# Substitutions at the interface of a nanobody and a bacterial GAF domain protein

The target was a bacterial GAF domain-containing protein: MVTNTLSILQRENARLQAESHSLHEEVTQLRGFVEILSSLSSASDRDNSDKALFPLLHRAFQMSMDLLNAPEGSLLLLDEDTNHLKFVLVKGSLAERLLNFAFPADEGIAGWVMQHARPALVRDVRHDPRFSDSIDEAFKFRTQSIVAVPLIGDGKVLGVMEALNQPVDVPFSDLDVTLLNLICRFMGELLINTEN

The starting binder was a 120-residue nanobody: QLQLVESGGGLVQAGGSLRLSCTASGFNFRMGWFRQGPGKEREFVASISSSGRRTYYADSVKGRFTISRDNAKNTLYLQMNSLKSEDTAVYYCAAGVLRSGSRRSGYFYWGKGTRVTVSS

Backbone model:
């Protein structure tokens, strides 16, 4: 009787500690998300100025990759003249090499996102028929998992943000997709405003 | 990360010509030229699409300036003819993705500039 009661209390204490840790991590992530949006919102309140939009996008991109714990990632923007997606920002081992690369805007997971204007969460690209290994082969890179979300401004899909290869023990979640998608909605509205 | 290097600036008499060049380290985006005269804001001069098929010019330079690019050499050019004293400025090469091509905020990468002085 007493031994059984102590065992029950020890299991409950361990469960509560695990729950507390999980909630703390979630709150930390949501605070990071609010910081990213606060930064983007402050920029949208300003008059047209000499300040370039690019440093803001670069900061938001870096913070977003950190938010998702993504070791690799990219911001792709559509070049309407060629209908190709071009790497504008890259995090990871291929950053310098990819900045000179463009590929058809209908290719791969990014192409699917461009076409459907919807996020994609792909936990294993080997089992997703939308995946194209063309870039992986050309650059000797192994994509395993992807979160890809559209940048949308004024109803137009302007590009795609990708986070890749989150560590196996911390896979990309539905929350990660939601947070990145919201960030990219703000970035898309900032981008479309610079076209006028 | 991306480096843009302008060249070809100098001193030239009014009515003369200059050709500016800008080399980019393997970057193929929309390219543009901007300029900043003494005590003035940086202003749009010309832009060219990534393929080179579409060009845009500020009204003040139409018919006198020609923008072109050689994508095999990652090089952008600005041919400036019939130069006027008001063309005196530091000229900047820029790279971006935005369709309009005329707004400064749409250009992500910038060179350090090359000075053009037009004397009368």
């Amino acid at each position: 009787m007493v031994t059984n009661t102590l065992s029950i209390l020890q299991r409950e204490n361990a469960r509560l500690q695990a729950e507390s840790h999980s909630l703390h991590e979630e709150v930390t992530q949501l605070r990071g998300f609010v910081e990213i949006l606060s930064s983007l919102s402050s920029a949208s309140d300003r008059d047209n100025s000499d300040k370039a939009l690019f440093p803001l996008l670069h900061r938001a991109f870096q913070m977003s990759m950190d938010l998702l714990n993504a070791p690799e990632g990219s911001l792709l923007l559509l070049d309407e003249d060629t209908n190709h997606l071009k790497f504008v920002l890259v995090k990871g081992s291929l950053a310098e090499r990819l900045l000179n690369f463009a590929f058809p805007a209908d290719e791969g997971i990014a192409g699917w996102v461009m076409q459907h204007a919807r996020p994609a969460l792909v936990r294993d690209v080997r089992h997703d028929p939308r995946f194209s290994d063309s870039i992986d082969e050309a650059f000797k890179f192994r994509t395993q998992s992807i979160v890809a979300v559209p940048l949308i401004g004024d109803g137009k899909v302007l590009g795609v943000m990708e986070a890749l290869n989150q560590p196996v023990d911390v896979p990309f979640s539905d929350l990660d997709v939601t947070l990145l998608n919201l960030i990219c909605r703000f970035m898309g509205e900032l981008l479309i405003n610079t076209e006028n | 990360q991306l480096q843009l290097v302008e060249s070809g600036g100098g001193l030239v008499q009014a009515g003369g010509s200059l050709r500016l060049s800008c080399t980019a380290s393997g970057f193929n985006f929309r390219m543009g030229w901007f300029r900043q005269g003494p005590g003035k804001e940086r202003e749009f001069v010309a832009s060219i699409s990534s393929s080179g098929r579409r060009t845009y010019y500020a009204d003040s330079v139409k018919g006198r300036f020609t923008i072109s690019r050689d994508n095999a050499k990652n090089t952008l050019y600005l041919q400036m003819n019939s130069l006027k004293s008001e063309d005196t400025a530091v000229y900047y090469c820029a790279a971006g993705v935005l369709r309009s091509g005329s707004r400064r905020s749409g250009y992500f990468y910038w060179g350090k500039g090359t000075r053009v002085t037009v004397s009368s």

Residues are numbered sequentially along each chain, without an antibody numbering scheme. All structures and outcomes described here are computed predictions, and none was measured in an experiment.

The site combined a nonpolar patch with charged surroundings. Target Phe54 and Leu57, on a helix, and Leu77 and Val88, on strands, formed the patch. Around it lay the target's acidic Asp79, Glu80 and Asp81, strand residues Lys86 and Asn100, helical Asp50, and the tail from Thr194 to Asn196.

Each mutant was made from, and compared with, the best design so far, called the reference.

## R53G

The predicted result of R53G was essentially unchanged binding. Binder Arg53 had formed a salt bridge with target Asp81 and a hydrogen bond to its backbone, whereas glycine made no lasting contact. These bonds apparently added little, perhaps because water competes well for charged groups. The starting design remained the reference.

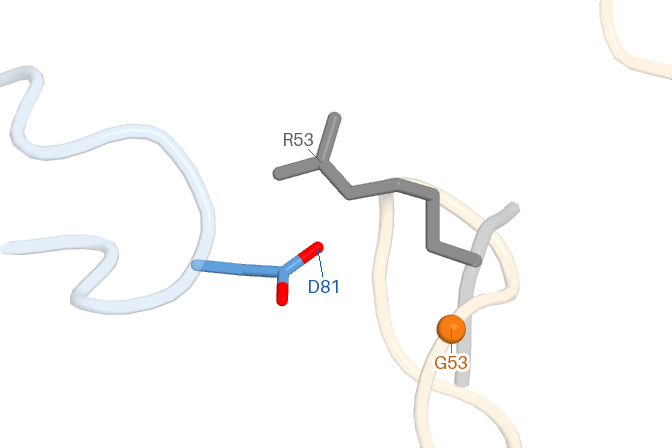
R53G beside target Asp81, with the old side chain in gray, the new residue in orange and the target in blue. Each close-up shows one of several predicted models, with close polar atoms joined by dashes; only those that persist from model to model count as bonds in the text.

## R99S and F108M

With R99S and F108M in place, the target was predicted to be engaged better than by the reference. Binder Arg99 had formed salt bridges with target Glu80 and Glu195 but lay near the like charge of target Lys156. Serine avoided that repulsion and hydrogen-bonded to Glu80.

Binder Met108 kept the phenylalanine's packing against target Phe54 and Val88, though not Leu57 and Leu77. Charge relief or a more adaptable side chain could explain the gain, and the two were not separated. Both substitutions were carried forward.

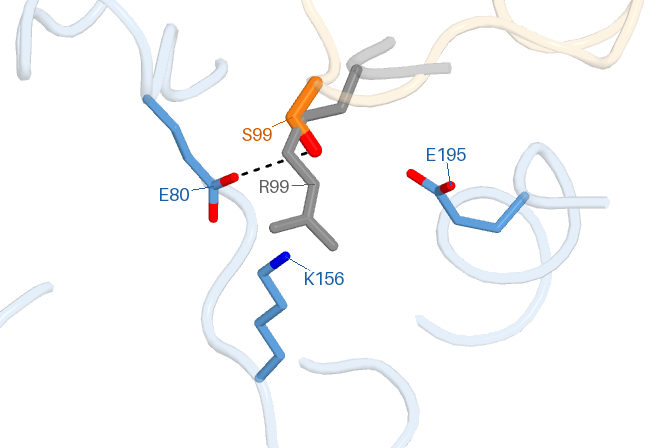
R99S with target Glu80, Lys156 and Glu195.

## R104G and G106L

R104G and G106L left the nanobody a stronger predicted binder. Binder position 104 only grazed target Asp50, before and after. Binder Gly106 had scarcely reached the target, but leucine packed against target Glu195, and binder Leu98 gained contact with target Leu77. Leucine may have filled empty space while the new glycine let the loop adjust. Both joined the reference.

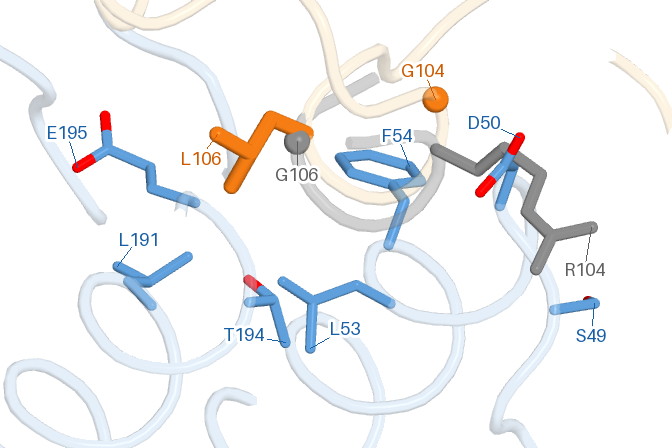
R104G and G106L among target residues including Asp50, Phe54, Thr194 and Glu195.

## F29Y

Once F29Y was introduced, the modelled interaction weakened. Binder Tyr29 packed against target Lys86 and Asn100, as phenylalanine had, and added a hydrogen bond to Asn100. The contacts did not explain the decline, although removing water from a hydroxyl can cost more than a new bond repays. Phe29 was retained.

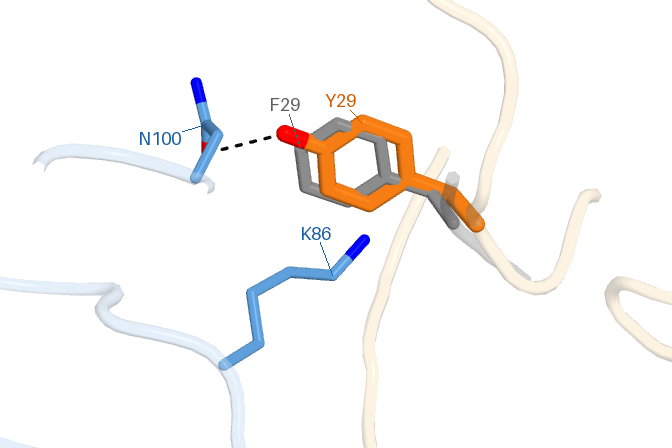
F29Y with target Lys86 and Asn100.

## L98I

The computed effect of L98I on binding was negligible. Binder Leu98 had rested against target Leu77 and Leu191, while isoleucine merely brushed target Leu78. Binder Leu106 picked up contact with Leu191, which may have compensated. The reference kept Leu98.

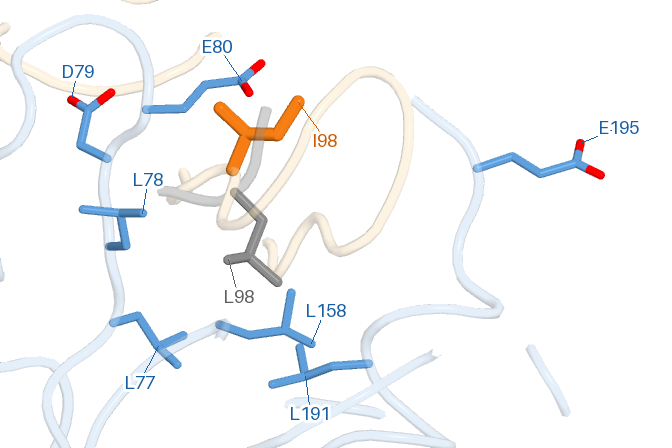
L98I among target residues including Leu77, Leu78 and Leu191.

## G104V and L106N

The G104V and L106N mutant was predicted to bind far less tightly than the reference. Binder Val104 placed a nonpolar group against charged target Asp50. Binder Asn106 exchanged leucine's packing against target Glu195 for a hydrogen bond to the backbone of target Thr194. A stiffer loop or the loss of nonpolar surface could have been responsible, and neither substitution was kept.

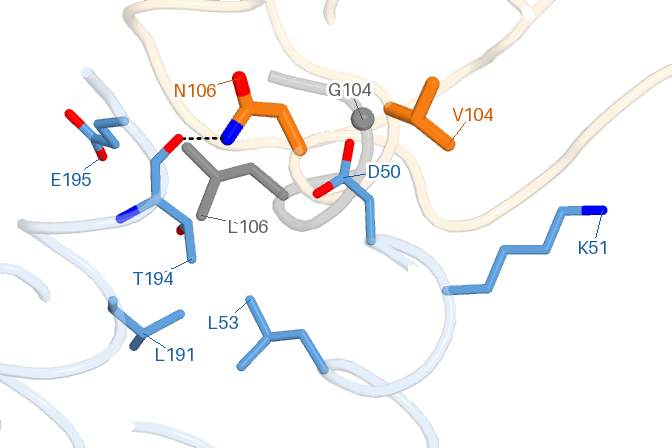
G104V and L106N with nearby target residues, including Asp50, Thr194 and Glu195.

## L106H and Y109F

For L106H with Y109F, the prediction was much poorer binding. Binder His106 still lay against target Glu195, and binder position 109 touched the target only lightly with either ring. Elsewhere, binder Phe29 and Val97 lost their packing against target Lys86, and binder Leu98 lost target Leu77. The damage may therefore have been indirect. The pair was discarded.

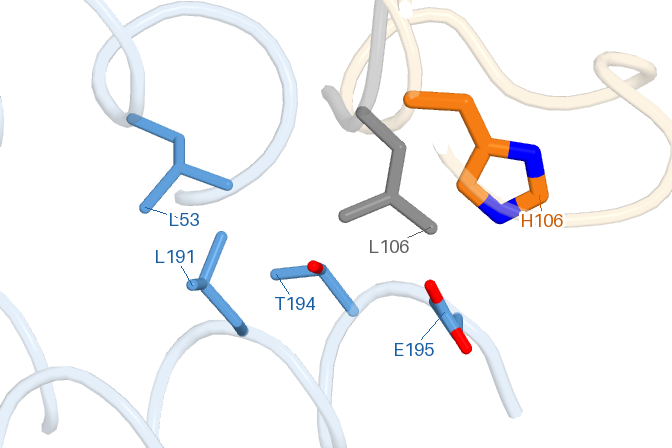
L106H with target Leu53, Leu191, Thr194 and Glu195.

## G52K

With G52K in place, the target was engaged far worse in the model. Binder Gly52 had only grazed target Asp81, and lysine found no stable partner despite the nearby acids. The local contacts offered no clear explanation, but glycine may allow a backbone shape that supports its neighbors. It was retained.

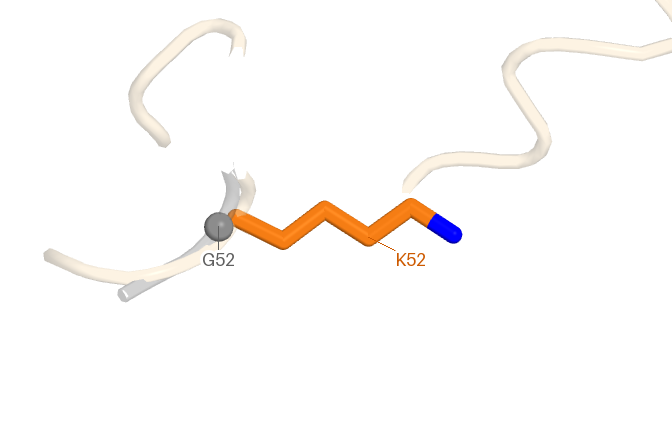
G52K, with no target residue near enough to be drawn.

## F29Y and G104I

F29Y and G104I made the nanobody a much weaker predicted binder. Binder Tyr29 again hydrogen-bonded to target Asn100, but this time lost its packing against target Lys86. Binder Ile104 only skimmed target Ser49. Because F29Y alone had cost less against the same reference, isoleucine probably added to the penalty, perhaps by restricting the loop. Neither was adopted.

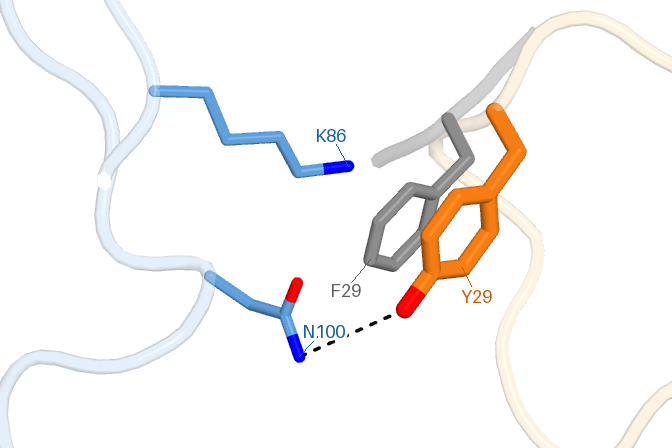
F29Y in the double mutant, with target Lys86 and Asn100.

## S50T

Once S50T was introduced, the predicted interaction strengthened. Binder Ser50 had hydrogen-bonded to target Asp79 and Asp81. Threonine kept the bond to Asp79, reached Asp81 through its own backbone, and added packing against target Thr82. Its extra methyl group plausibly improved the fit while preserving a hydroxyl suited to this acidic stretch. S50T was carried forward.

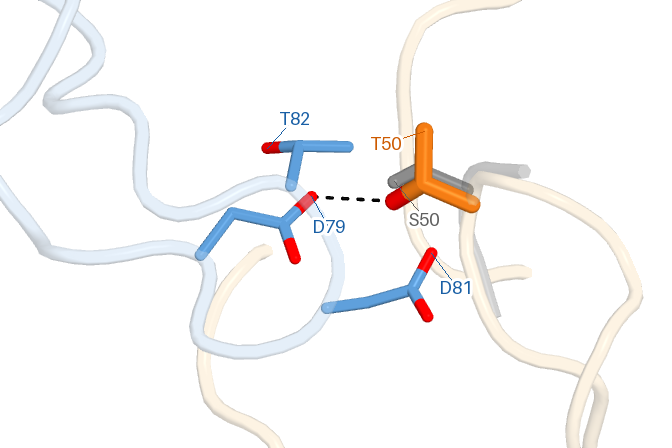
S50T with target Asp79, Asp81 and Thr82.

## V97S and S99Y

The computed effect of V97S with S99Y on binding was strongly unfavorable. Binder Val97 had packed against target Leu77, Asp79 and Lys86, whereas the smaller, polar serine made only glancing contacts. Binder Tyr99 gave up the hydrogen bond to target Glu80 and leaned on target Glu195. Either loss might have mattered, and the reference stood.

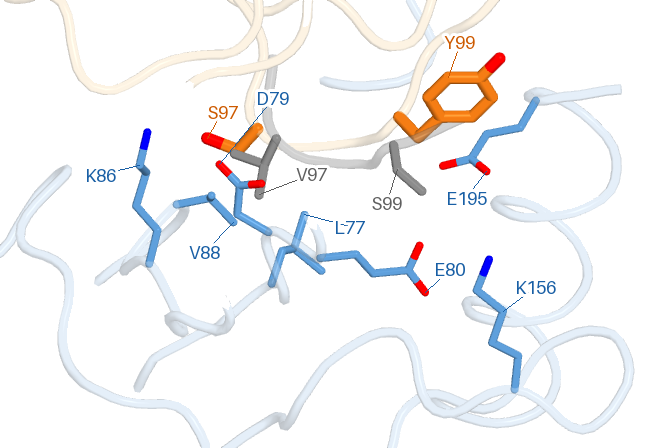
V97S and S99Y among target residues including Leu77, Glu80, Lys86 and Glu195.

## R53G in the Thr50 background

Taken alone, R53G gave a mutant expected to bind about as tightly as the reference. Both bonds from binder Arg53 to target Asp81 disappeared again, supporting the inference that they were dispensable. The substitution was not adopted.

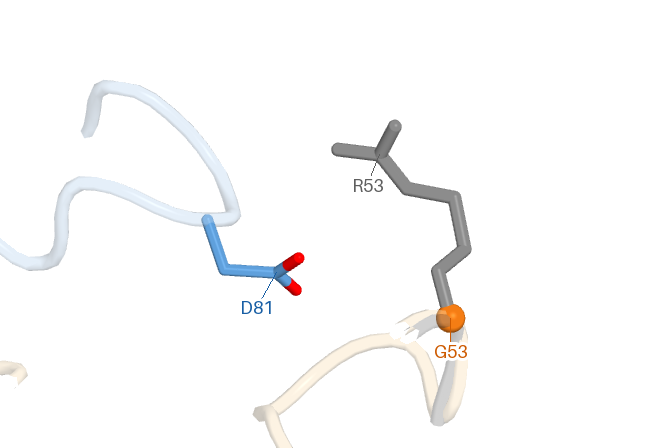
R53G beside target Asp81.

## Y109I

The predicted result of Y109I was much poorer binding. In this reference, binder Tyr109 packed against target Asn100 and hydrogen-bonded to it. Isoleucine, shorter and without a hydroxyl, hardly reached that residue, and a backbone hydrogen bond between binder Ser105 and target Leu53 also vanished. Tyrosine's reach and polar tip seemed to suit this position, and it stayed.

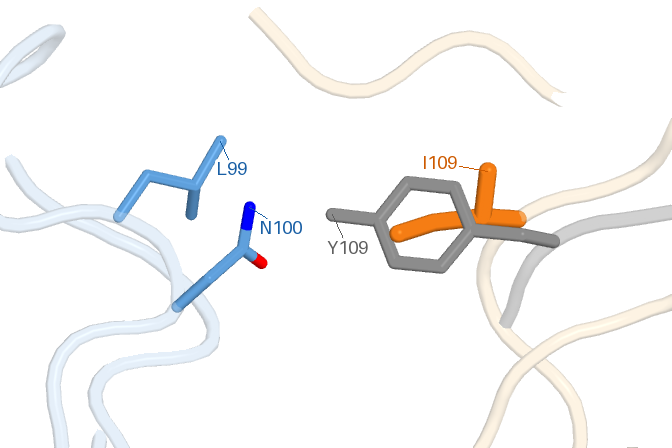
Y109I with target Leu99 and Asn100.

## R53K

With R53K in place, the target was predicted to be engaged about as well as before. Binder Lys53 preserved the positive charge but held no lasting contact with target Asp81. As with glycine, losing arginine's bonds appeared to cost little. The reference was unchanged.

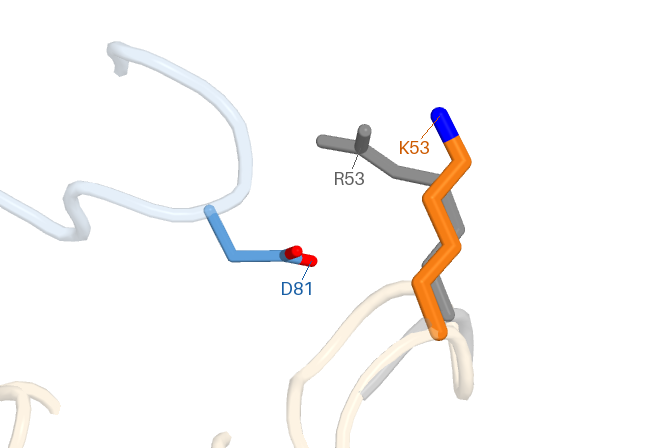
R53K beside target Asp81.

## S102Y and S105M

S102Y and S105M left the nanobody a far weaker binder in the model. Binder position 102 had no stable contact with either side chain. Binder Ser105 had packed against target Leu53 and shared a backbone hydrogen bond with it, while methionine only brushed target Asp50 and Asn196.

The binder also moved, bringing its Leu106 onto target Leu53, Phe54 and Leu57 and taking its Leu98 off target Leu77 and Leu191. The larger residues may have distorted the loop, and neither was kept.

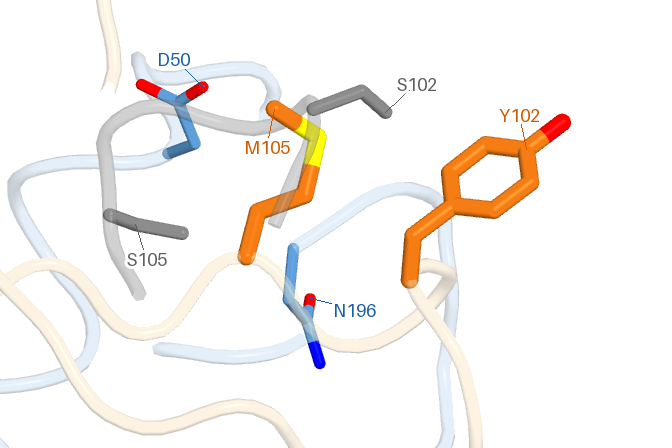
S102Y and S105M with target Asp50 and Asn196, the old binder superimposed on the new pose.

## R53P and Y109W

Once R53P and Y109W were introduced, the modelled interaction weakened sharply. Binder Trp109 packed against target Phe54 and Val88, abandoning tyrosine's contacts with target Asn100. Binder Pro53 made no bonds to target Asp81, and binder Ser49 and Thr50 lost their hydrogen bonds to it too. Since removing Arg53 had been tolerated, proline's backbone constraint or the change at 109 seemed a likelier cause. The pair was discarded.

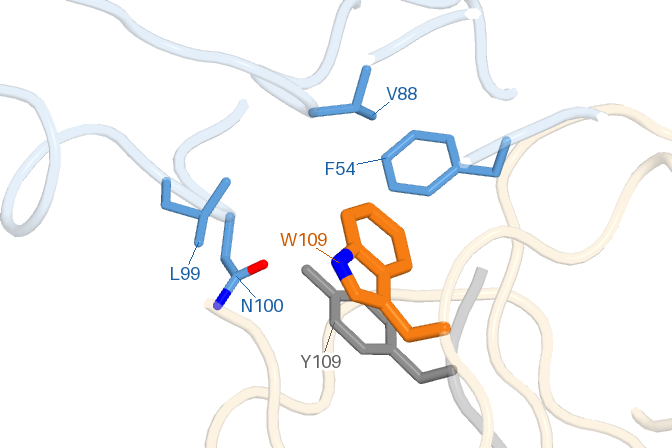
Y109W with target Phe54, Val88, Leu99 and Asn100.

## N28D

The computed effect of N28D on binding was favorable. Binder Asp28 kept the backbone hydrogen bond to target Lys86 and added a salt bridge, supplying a complementary charge with little change in size.

The binder also shifted. Its Arg30 gained a hydrogen bond to the backbone of target Asn196 and its Phe34 met target Asp50, while its Leu98 left target Leu77 and Leu191. The gain may thus have reflected this rearrangement as well as the new ion pair. N28D was kept.

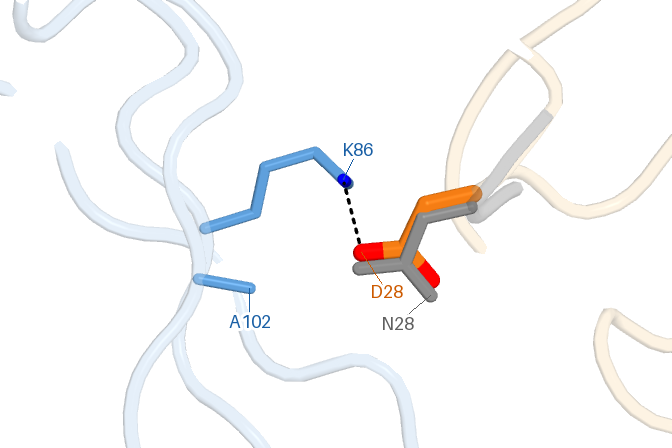
N28D with target Lys86 and Ala102.

## The resulting design

The best design carried N28D, S50T, R99S, R104G, G106L and F108M: QLQLVESGGGLVQAGGSLRLSCTASGFDFRMGWFRQGPGKEREFVASISTSGRRTYYADSVKGRFTISRDNAKNTLYLQMNSLKSEDTAVYYCAAGVLSSGSRGSLYMYWGKGTRVTVSS

It was predicted to bind far better than the starting nanobody, and its interface was modelled with confidence.

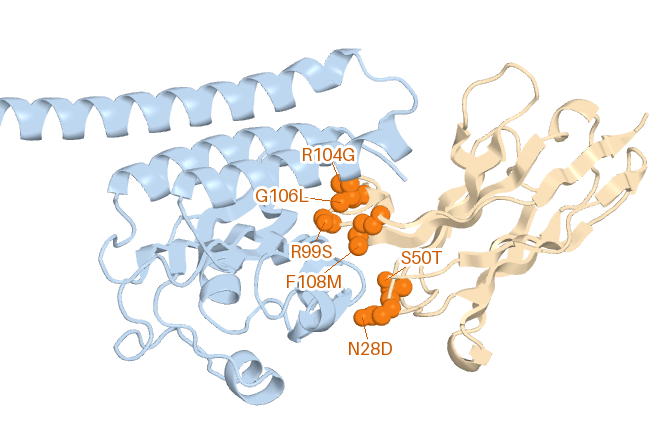
The final complex, with the target in pale blue, the binder in pale orange and side chains that differ from the start as orange spheres.

## What the predictions favored

Over the target's nonpolar patch, the predictions favored hydrophobic side chains. In the final model, binder Leu106 covered target Leu53, Phe54, Leu57 and Leu77, binder Met108 met target Phe54 and Val88, and binder Val97 met target Leu77 and Lys86. These positions were only changed in double mutants, so their individual contributions remained uncertain.

Around the patch, the favored binder residues were Asp28 and Phe29 against target Lys86, Tyr109 against target Asn100, and Thr50 against target Asp79 and Thr82. Small residues were preferred at binder position 52 and, on the evidence of double mutants, at 99 and 104. Binder position 53 tolerated glycine or lysine, and position 98 tolerated isoleucine.

The predictions argued against giving the binder tyrosine at 29, lysine at 52 or isoleucine at 109. Less directly, they disfavored polar residues at 97 and 106, branching at 104, and added bulk at 102 and 105 together.